Mutating a minibinder against a Campylobacter concisus HEPN domain protein

The target is a HEPN domain-containing protein from Campylobacter concisus, and the sequence used here may be one domain of it. The site is a largely helical surface, with leucines and aromatic rings in the middle and polar and charged side chains around them.

Target sequence: MKEEELKKFHKDIFELNNAIKELSANPDSKPETINYLTKFIVLQMSGYIDKYIIYLISEFCDRKLETEEAKKFISSHTEKLTNMKSENIKSLFKKFNANWIKNISEHQWISLDEIVKTRHNVAHCKDTDIRLADYMDHFEKTVHTLKIIKNNMI

Starting minibinder, 91 residues: MRKRLKSLAKSVEEMIEESDNEDERDRLKIVVDKLKMAIKAKNKKAIYDQLVEAAKVLLEMMANSDDEEVQRELGKAITELVKVMAELQRS

Predicted complex (target, then binder):
């Protein structure tokens, strides 16, 4: 869970967006195929959110905790975080320090929740009207939100 | 392109070797077969069709998996596959 891995993951999501747009422009591409790939990038966006949160906690623990037992305890409870929507993120960080989630608007939380909610729906069906550009916008707003949290934790 | 597809097939074969789940291994073998068929195919449409089939299997596996490590490895494989599909379209 290193910062360079997160940067590569972020870059891969942008490259996926470009690749899906190219495939969508090809008249030989079936709408069903494009829909599958659009669902896939939303899954990747949600995964990125989860990994970023794990990274933030891991980085904090590495800087502030001195005992390996405490680090291992926190790591064991956070390494499998998944489907982190705004309610879960707020609850988690408030247990550490409520100031870490300050200066984040409700609109920013809503954008994050759109990604995580859609990820859940994608995993169980069948929603065909996901607009790639809308979710890229949600994703970039969410990346900004995560960076605000990171800066609050310094 | 064929080098990228061979490398991807090898990555999926490594996933097969590491998997303890028989259904997972069976599905990954289907993916390897589709990638090998794409490597042998003589025209862009035949290659593309095989890559689409491989992608569908990987996506279904990812959607049904509860294992974060499996999801991460599947995500990397699908990402590379989509990039190859876009590269094929440009060639």
């Amino acid at each position: 869970m290193k910062e360079e891995e997160l940067k590569k993951f972020h870059k891969d999501i942008f490259e996926l967006n470009n690749a899906i747009k190219e495939l969508s422009a090809n008249p030989d591409s079936k709408p069903e195929t494009i829909n599958y790939l659009t669902k896939f990038i939303v899954l990747q966006m949600s995964g990125y959110i989860d990994k970023y949160i794990i990274y933030l906690i891991s980085e904090f623990c590495d800087r502030k905790l001195e005992t390996e037992e405490a680090k291992k305890f926190i790591s064991s409870h956070t390494e499998k975080l998944t489907n982190m929507k705004s309610e879960n993120i707020k609850s988690l960080f408030k247990k550490f320090n409520a100031n870490w989630i300050k200066n984040i608007s409700e609109h920013q939380w809503i954008s994050l929740d759109e990604i995580v909610k859609t990820r859940h729906n994608v995993a169980h069906c069948k929603d065909t009207d996901i607009r790639l550009a809308d979710y890229m916008d949600h994703f970039e707003k969410t990346v900004h939100t995560l960076k605000i949290i990171k800066n609050n934790m310094i | 392109m064929r080098k990228r597809l061979k490398s991807l097939a090898k990555s999926v074969e490594e996933m097969i070797e590491e998997s303890d789940n028989e259904d997972e291994r069976d599905r990954l073998k289907i993916v390897v077969d589709k990638l090998k068929m794409a490597i042998k195919a003589k025209n862009k449409k035949a290659i593309y069709d095989q890559l689409v089939e491989a992608a569908k299997v990987l996506l279904e596996m990812m959607a049904n998996s509860d294992d974060e490590e499996v999801q991460r490895e599947l995500g990397k494989a699908i990402t590379e596959l989509v990039k190859v599909m876009a590269e094929l379209q440009r060639s």

The binder lays its third helix across target T33, Y36 and F40, and its fourth along target F40, L16, A19, E22 and L23. Every structure and every effect on binding described here is computed, not measured. Each step mutates the binder and is compared with the reference, the best design up to that point.

Step 1. M62I+M85L replaces two methionines: M62 in helix 3 lies against target F40 and L43, and M85 in helix 4 against target L23. In our computational screen the pair is predicted to weaken binding, so the reference stands. L85 still meets target L23, but I62 keeps only target F40, and binder Q89 loses its hydrogen bond to the backbone of target E22. Shorter reach may be the trouble, at either position.

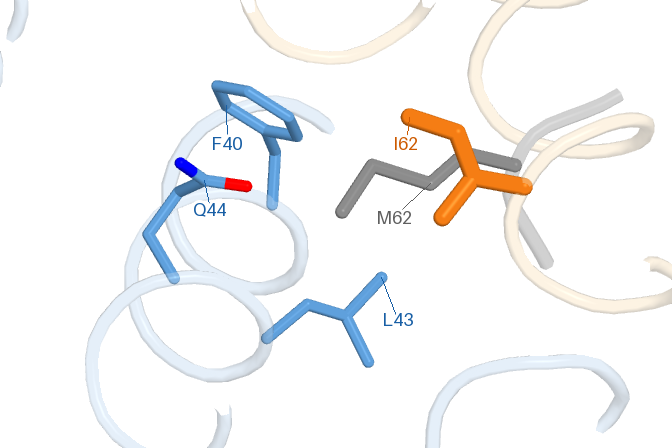
M62I beside target F40, L43 and Q44, with the old side chain gray, the new one orange and target residues blue. Each close-up shows one of several predicted models, with close polar atoms joined by dashes; the text follows the consensus of the predictions, so the two can differ.

Step 2. K56R+I78Q changes K56 in helix 3, which rests on target Y36, and I78 in helix 4, which rests on target F40. If these mutations were made, binding would be expected to improve, and both enter the reference. Each new side chain keeps the same aromatic partner, while binder R72 is no longer close to target K51. Guanidinium and amide groups can both lie well against rings, which may help, but the two contributions cannot be separated.

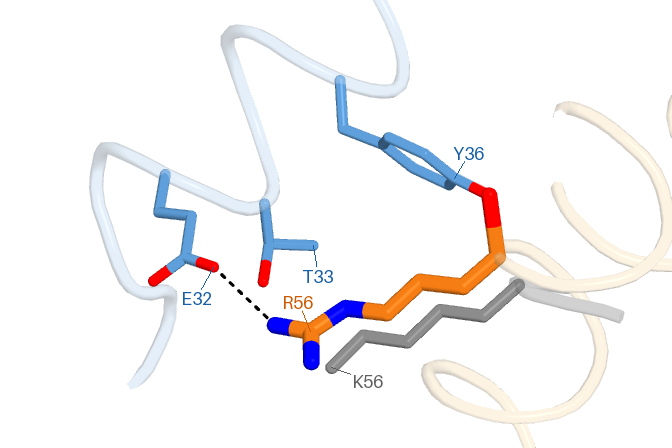
K56R with target E32, T33 and Y36.

Step 3. G75L+Q78S alters helix 4 where G75 only grazes target F40 and Q44, and Q78 leans on that same phenylalanine. With both installed, the design is predicted to be a far inferior binder, and neither is kept. L75 reaches target F9, D12, L16 and Q44, and S78 still touches target F40, but the binder shifts and loses contacts with target S29 and T33. The leucine may be too bulky for the original pose, though the serine could share the blame.

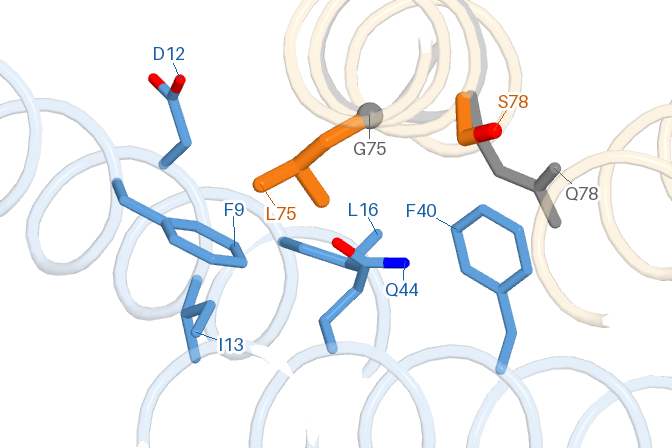
G75L+Q78S near target F9, D12, L16, F40 and Q44, with the old binder laid onto the new pose.

Step 4. R56E+R90W removes two arginines: R56 lies on target Y36, and R90, at the end of helix 4, forms a salt bridge with target E22. The screen predicts weaker binding, so both arginines stay. E56 keeps the tyrosine contact, and W90 touches and hydrogen-bonds to target E22 but offers no charge. Losing the salt bridge is a plausible cost, as is bringing an acid into the neighbourhood of target E32.

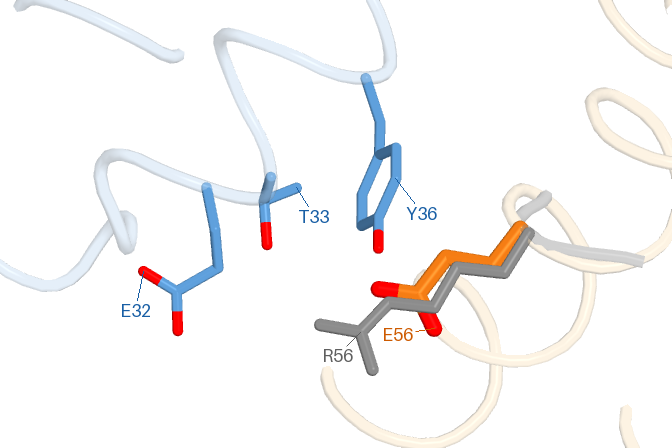
R56E with target E32, T33 and Y36.

Step 5. G75S+A86V enlarges two small helix 4 residues: G75, which brushes target F40 and Q44, and A86, which sits on target A19. Were these changes made, modelled binding would improve, and they are carried forward. S75 hydrogen-bonds to target Q44, V86 spans target A19 and L23, and binder Q89 regains its backbone hydrogen bond, although binder K83 loses its salt bridge to target E15. Both mutations seem to fill available room, and either could account for the gain.

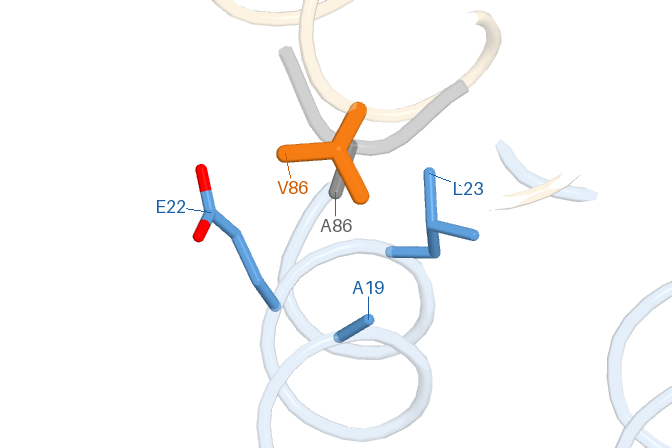
A86V with target A19, E22 and L23.

Step 6. V82M lengthens a helix 4 side chain that touches target L16. With methionine installed, the design is expected to be an inferior binder, and valine remains. M82 contacts target L16, I20, L37 and F40, so the contacts alone do not explain the result. Perhaps a long, flexible chain is costly to fit where a compact one already sits.

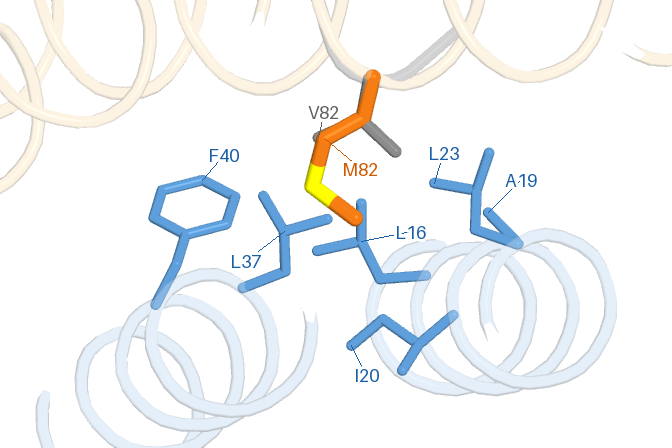
V82M among target L16, I20, L37 and F40.

Step 7. Y48T+M85I changes Y48 in helix 3, which skims target S29 and T33, and M85, which rests on target L23. In the screen this is predicted to weaken binding greatly, and the pair is dropped. Neither new residue holds a steady contact with the target, and binder Q89 loses both its bond to the target E22 backbone and its packing against target N26. The end of helix 4 appears to loosen, though this step alone cannot say which mutation is responsible.

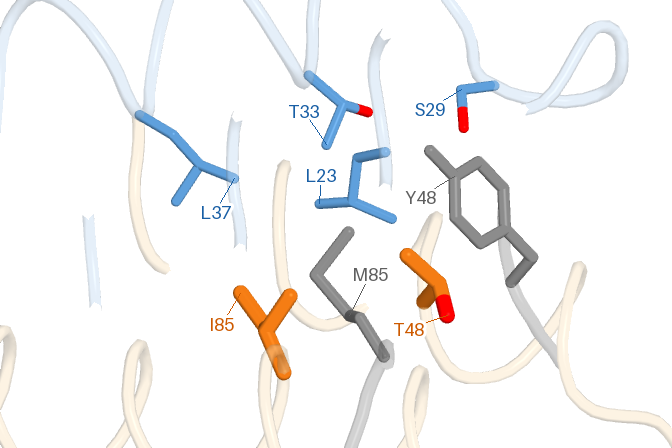
Y48T+M85I with target L23, S29, T33 and L37.

Step 8. E68A removes a helix 4 carboxylate that pairs with target K51. If it were made, predicted binding would be compromised, so E68 stays. The alanine touches target K80, but the salt bridge is gone, and further away binder V52 comes off target T33 and binder M85 off target L23. The charge pair probably helps to seat the binder as a whole.

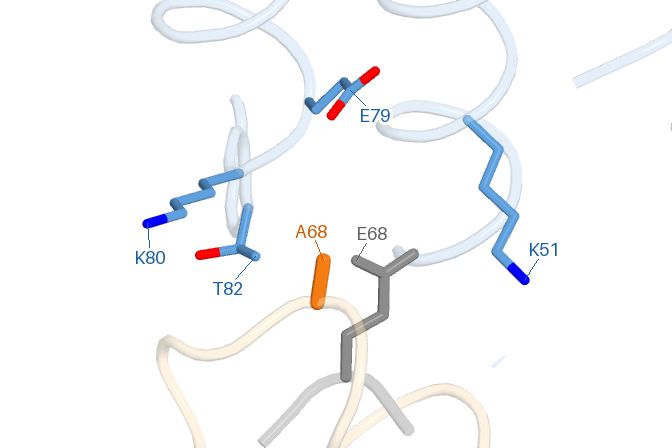
E68A with target K51, E79, K80 and T82.

Step 9. R90K exchanges one base for another in the salt bridge with target E22. With lysine in place, the design is computed to be a poorer binder, and the reference is unchanged. K90 still makes the bridge, and binder V86 even gains a contact with that glutamate, so there is no obvious structural loss. Arginine's broader hydrogen-bonding group may suit the carboxylate better.

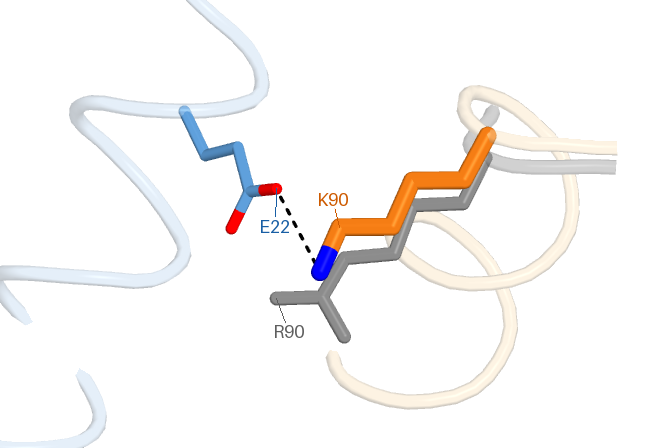
R90K with target E22.

Step 10. R72W+V82H puts two rings on helix 4, replacing R72, which in the current reference lies near the like charge of target K51, and V82, on target L16. The screen predicts much weaker binding, and both are discarded. W72 lies against target F9 and K51 and H82 against target L16 and L37, while binder M85 leaves target L23 and binder A63 leaves target V122. A polar ring among leucines is a likely liability, but the tryptophan is not tested separately.

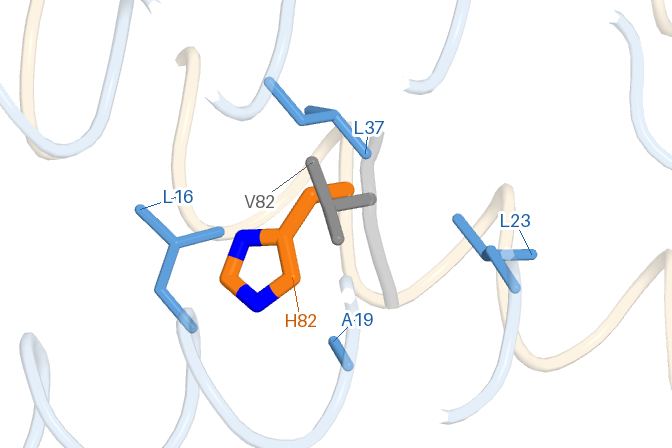
V82H among target L16, A19, L23 and L37.

Step 11. M85I now appears alone, replacing the methionine that meets target L23. If this one change were made, binding would be expected to suffer severely, so M85 is retained. I85 finds no stable partner, and binder V82 and V86 lose target L16 and A19 respectively. A short, beta-branched side chain apparently cannot span the gap. This mutation would be enough to explain step 7 without any harm from Y48T.

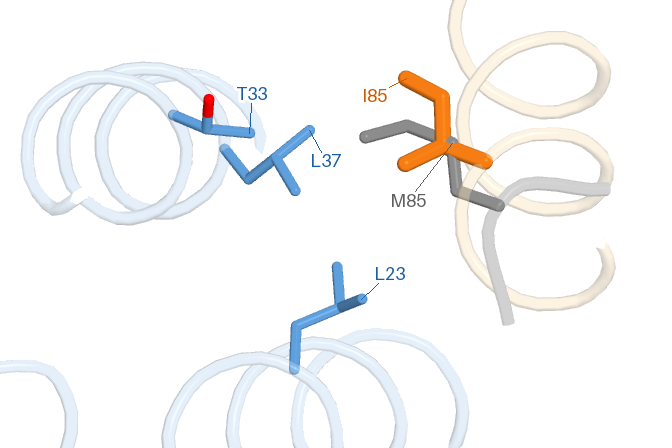
M85I with target L23, T33 and L37.

Step 12. Y48S trims away the ring that lightly touches target S29 and T33. With serine installed, the design is predicted to be a superior binder and becomes the reference. S48 has no consistent contact with the target, so no new interaction accounts for the gain. Possibly a bulky ring at this edge gets in the way more than it helps.

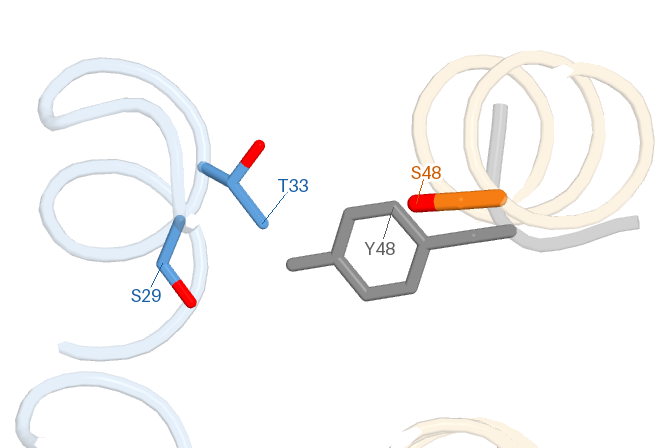
Y48S with target S29 and T33.

Step 13. V52T swaps a methyl for a hydroxyl on a helix 3 residue that sits against target T33. In the screen it is predicted to strengthen binding, and it joins the reference. T52 hydrogen-bonds to target T33 and packs against target E32, T33 and Y36, and binder M85 now reaches target T33 too. Keeping valine's shape while adding a polar partner probably explains the gain, which comes despite binder E53 approaching the like charge of target E32.

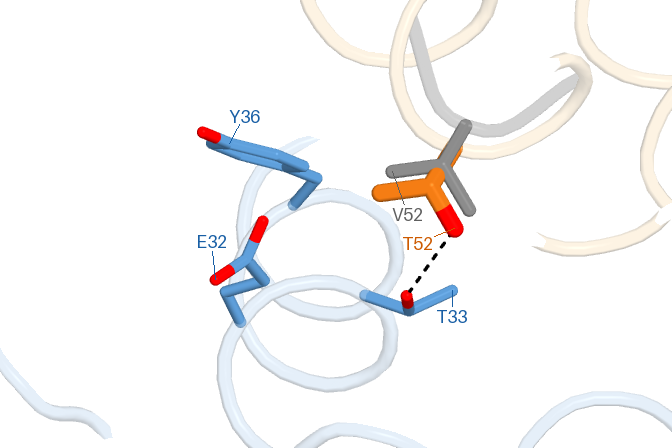
V52T with target E32, T33 and Y36.

Step 14. L59H+V86Q makes two hydrophobic residues polar: L59 in helix 3, nestled among target Y36, K39, F40 and V122, and V86, on target A19 and L23. Were both made, modelled binding would be badly compromised, and neither is adopted. H59 loses target F40 and V122, while Q86 gives up target L23 and hydrogen-bonds to target E22. One new bond seems poor compensation for the lost nonpolar packing, however the cost is divided.

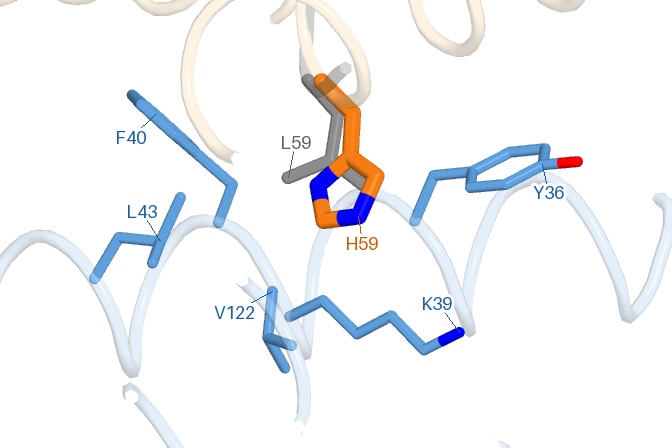
L59H among target Y36, K39, F40, L43 and V122.

Step 15. T79S+V82I makes two conservative changes in helix 4, where T79 grazes target F40 and V82 now touches target L16 and L37. With both installed, the design is predicted to be a roughly equivalent binder, and the reference stands. S79 remains marginal, and I82 keeps target L37 while trading target L16 for F40. This looks like an even exchange, although opposing effects could also cancel.

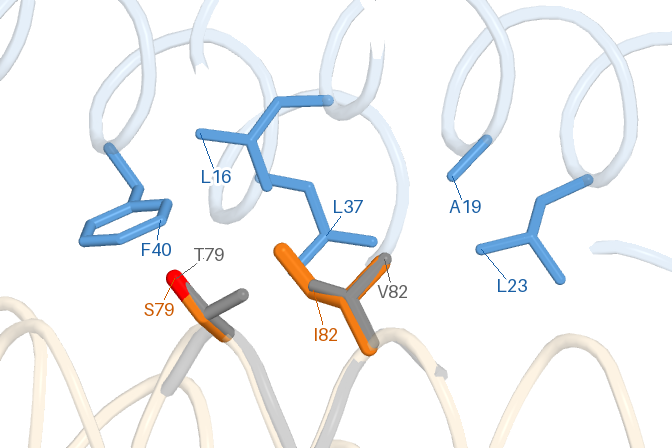
T79S+V82I with target L16, L37 and F40.

Step 16. T52L replaces the threonine that hydrogen-bonds to target T33 and also touches target E32 and Y36. The screen predicts a large loss of binding, so T52 stays. L52 keeps target E32 and Y36 but loses target T33 altogether, and binder R56 and A63 come off target Y36 and V122 respectively. Despite new contacts elsewhere, the larger side chain probably unsettles helix 3 as well as forfeiting the hydrogen bond.

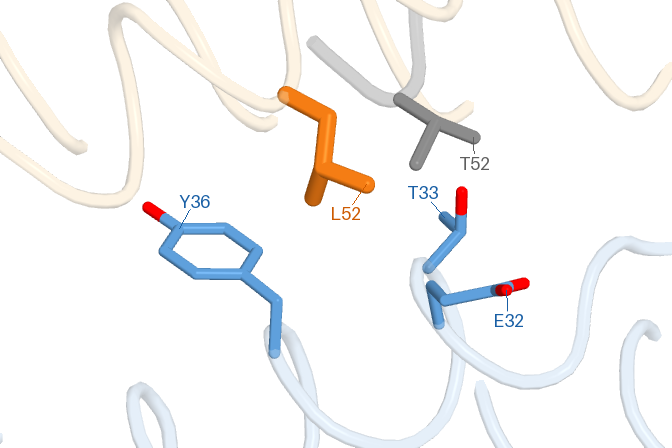
T52L with target E32, T33 and Y36.

The best design overall is the one from step 13. It carries Y48S+V52T+K56R+G75S+I78Q+A86V and is predicted to bind far better than the start, with a confidently modelled interface.

Final sequence: MRKRLKSLAKSVEEMIEESDNEDERDRLKIVVDKLKMAIKAKNKKAISDQLTEAARVLLEMMANSDDEEVQRELSKAQTELVKVMVELQRS

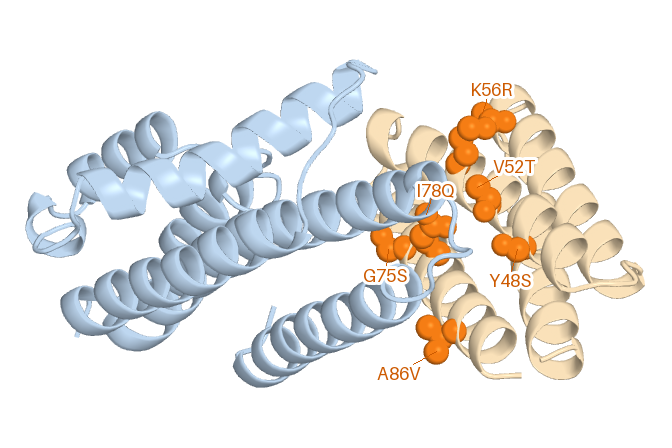
The whole final complex, with the target pale blue, the binder pale orange and side chains that differ from the start as orange spheres.

For this target, the predictions favor a closely fitted nonpolar centre on helices 3 and 4. Binder L59 and M62 cover target F40, a compact valine or perhaps isoleucine at binder position 82 faces target L37, and a long methionine at 85 and a valine at 86 cover target L23. Binder R56 and Q78 lie on target Y36 and F40, though they are supported only as a pair, as are S75 and V86.

Around that centre they favor small polar residues on the binder: threonine at 52 bonding to target T33, serine at 75 bonding to target Q44, and serine over tyrosine at 48. Salt bridges flank the contact along helix 4, from binder E68 to target K51 and from binder R90 to target E22, with arginine preferred to lysine.

The predictions argue most directly against leucine at binder position 52, isoleucine at 85, methionine at 82 and removing the acid at 68. From paired mutations only, they also caution against bulk at 75 and polar side chains at 59, 82 and 86. A side chain that touches more of this target does not necessarily improve predicted binding, especially when its neighbours lose their own contacts.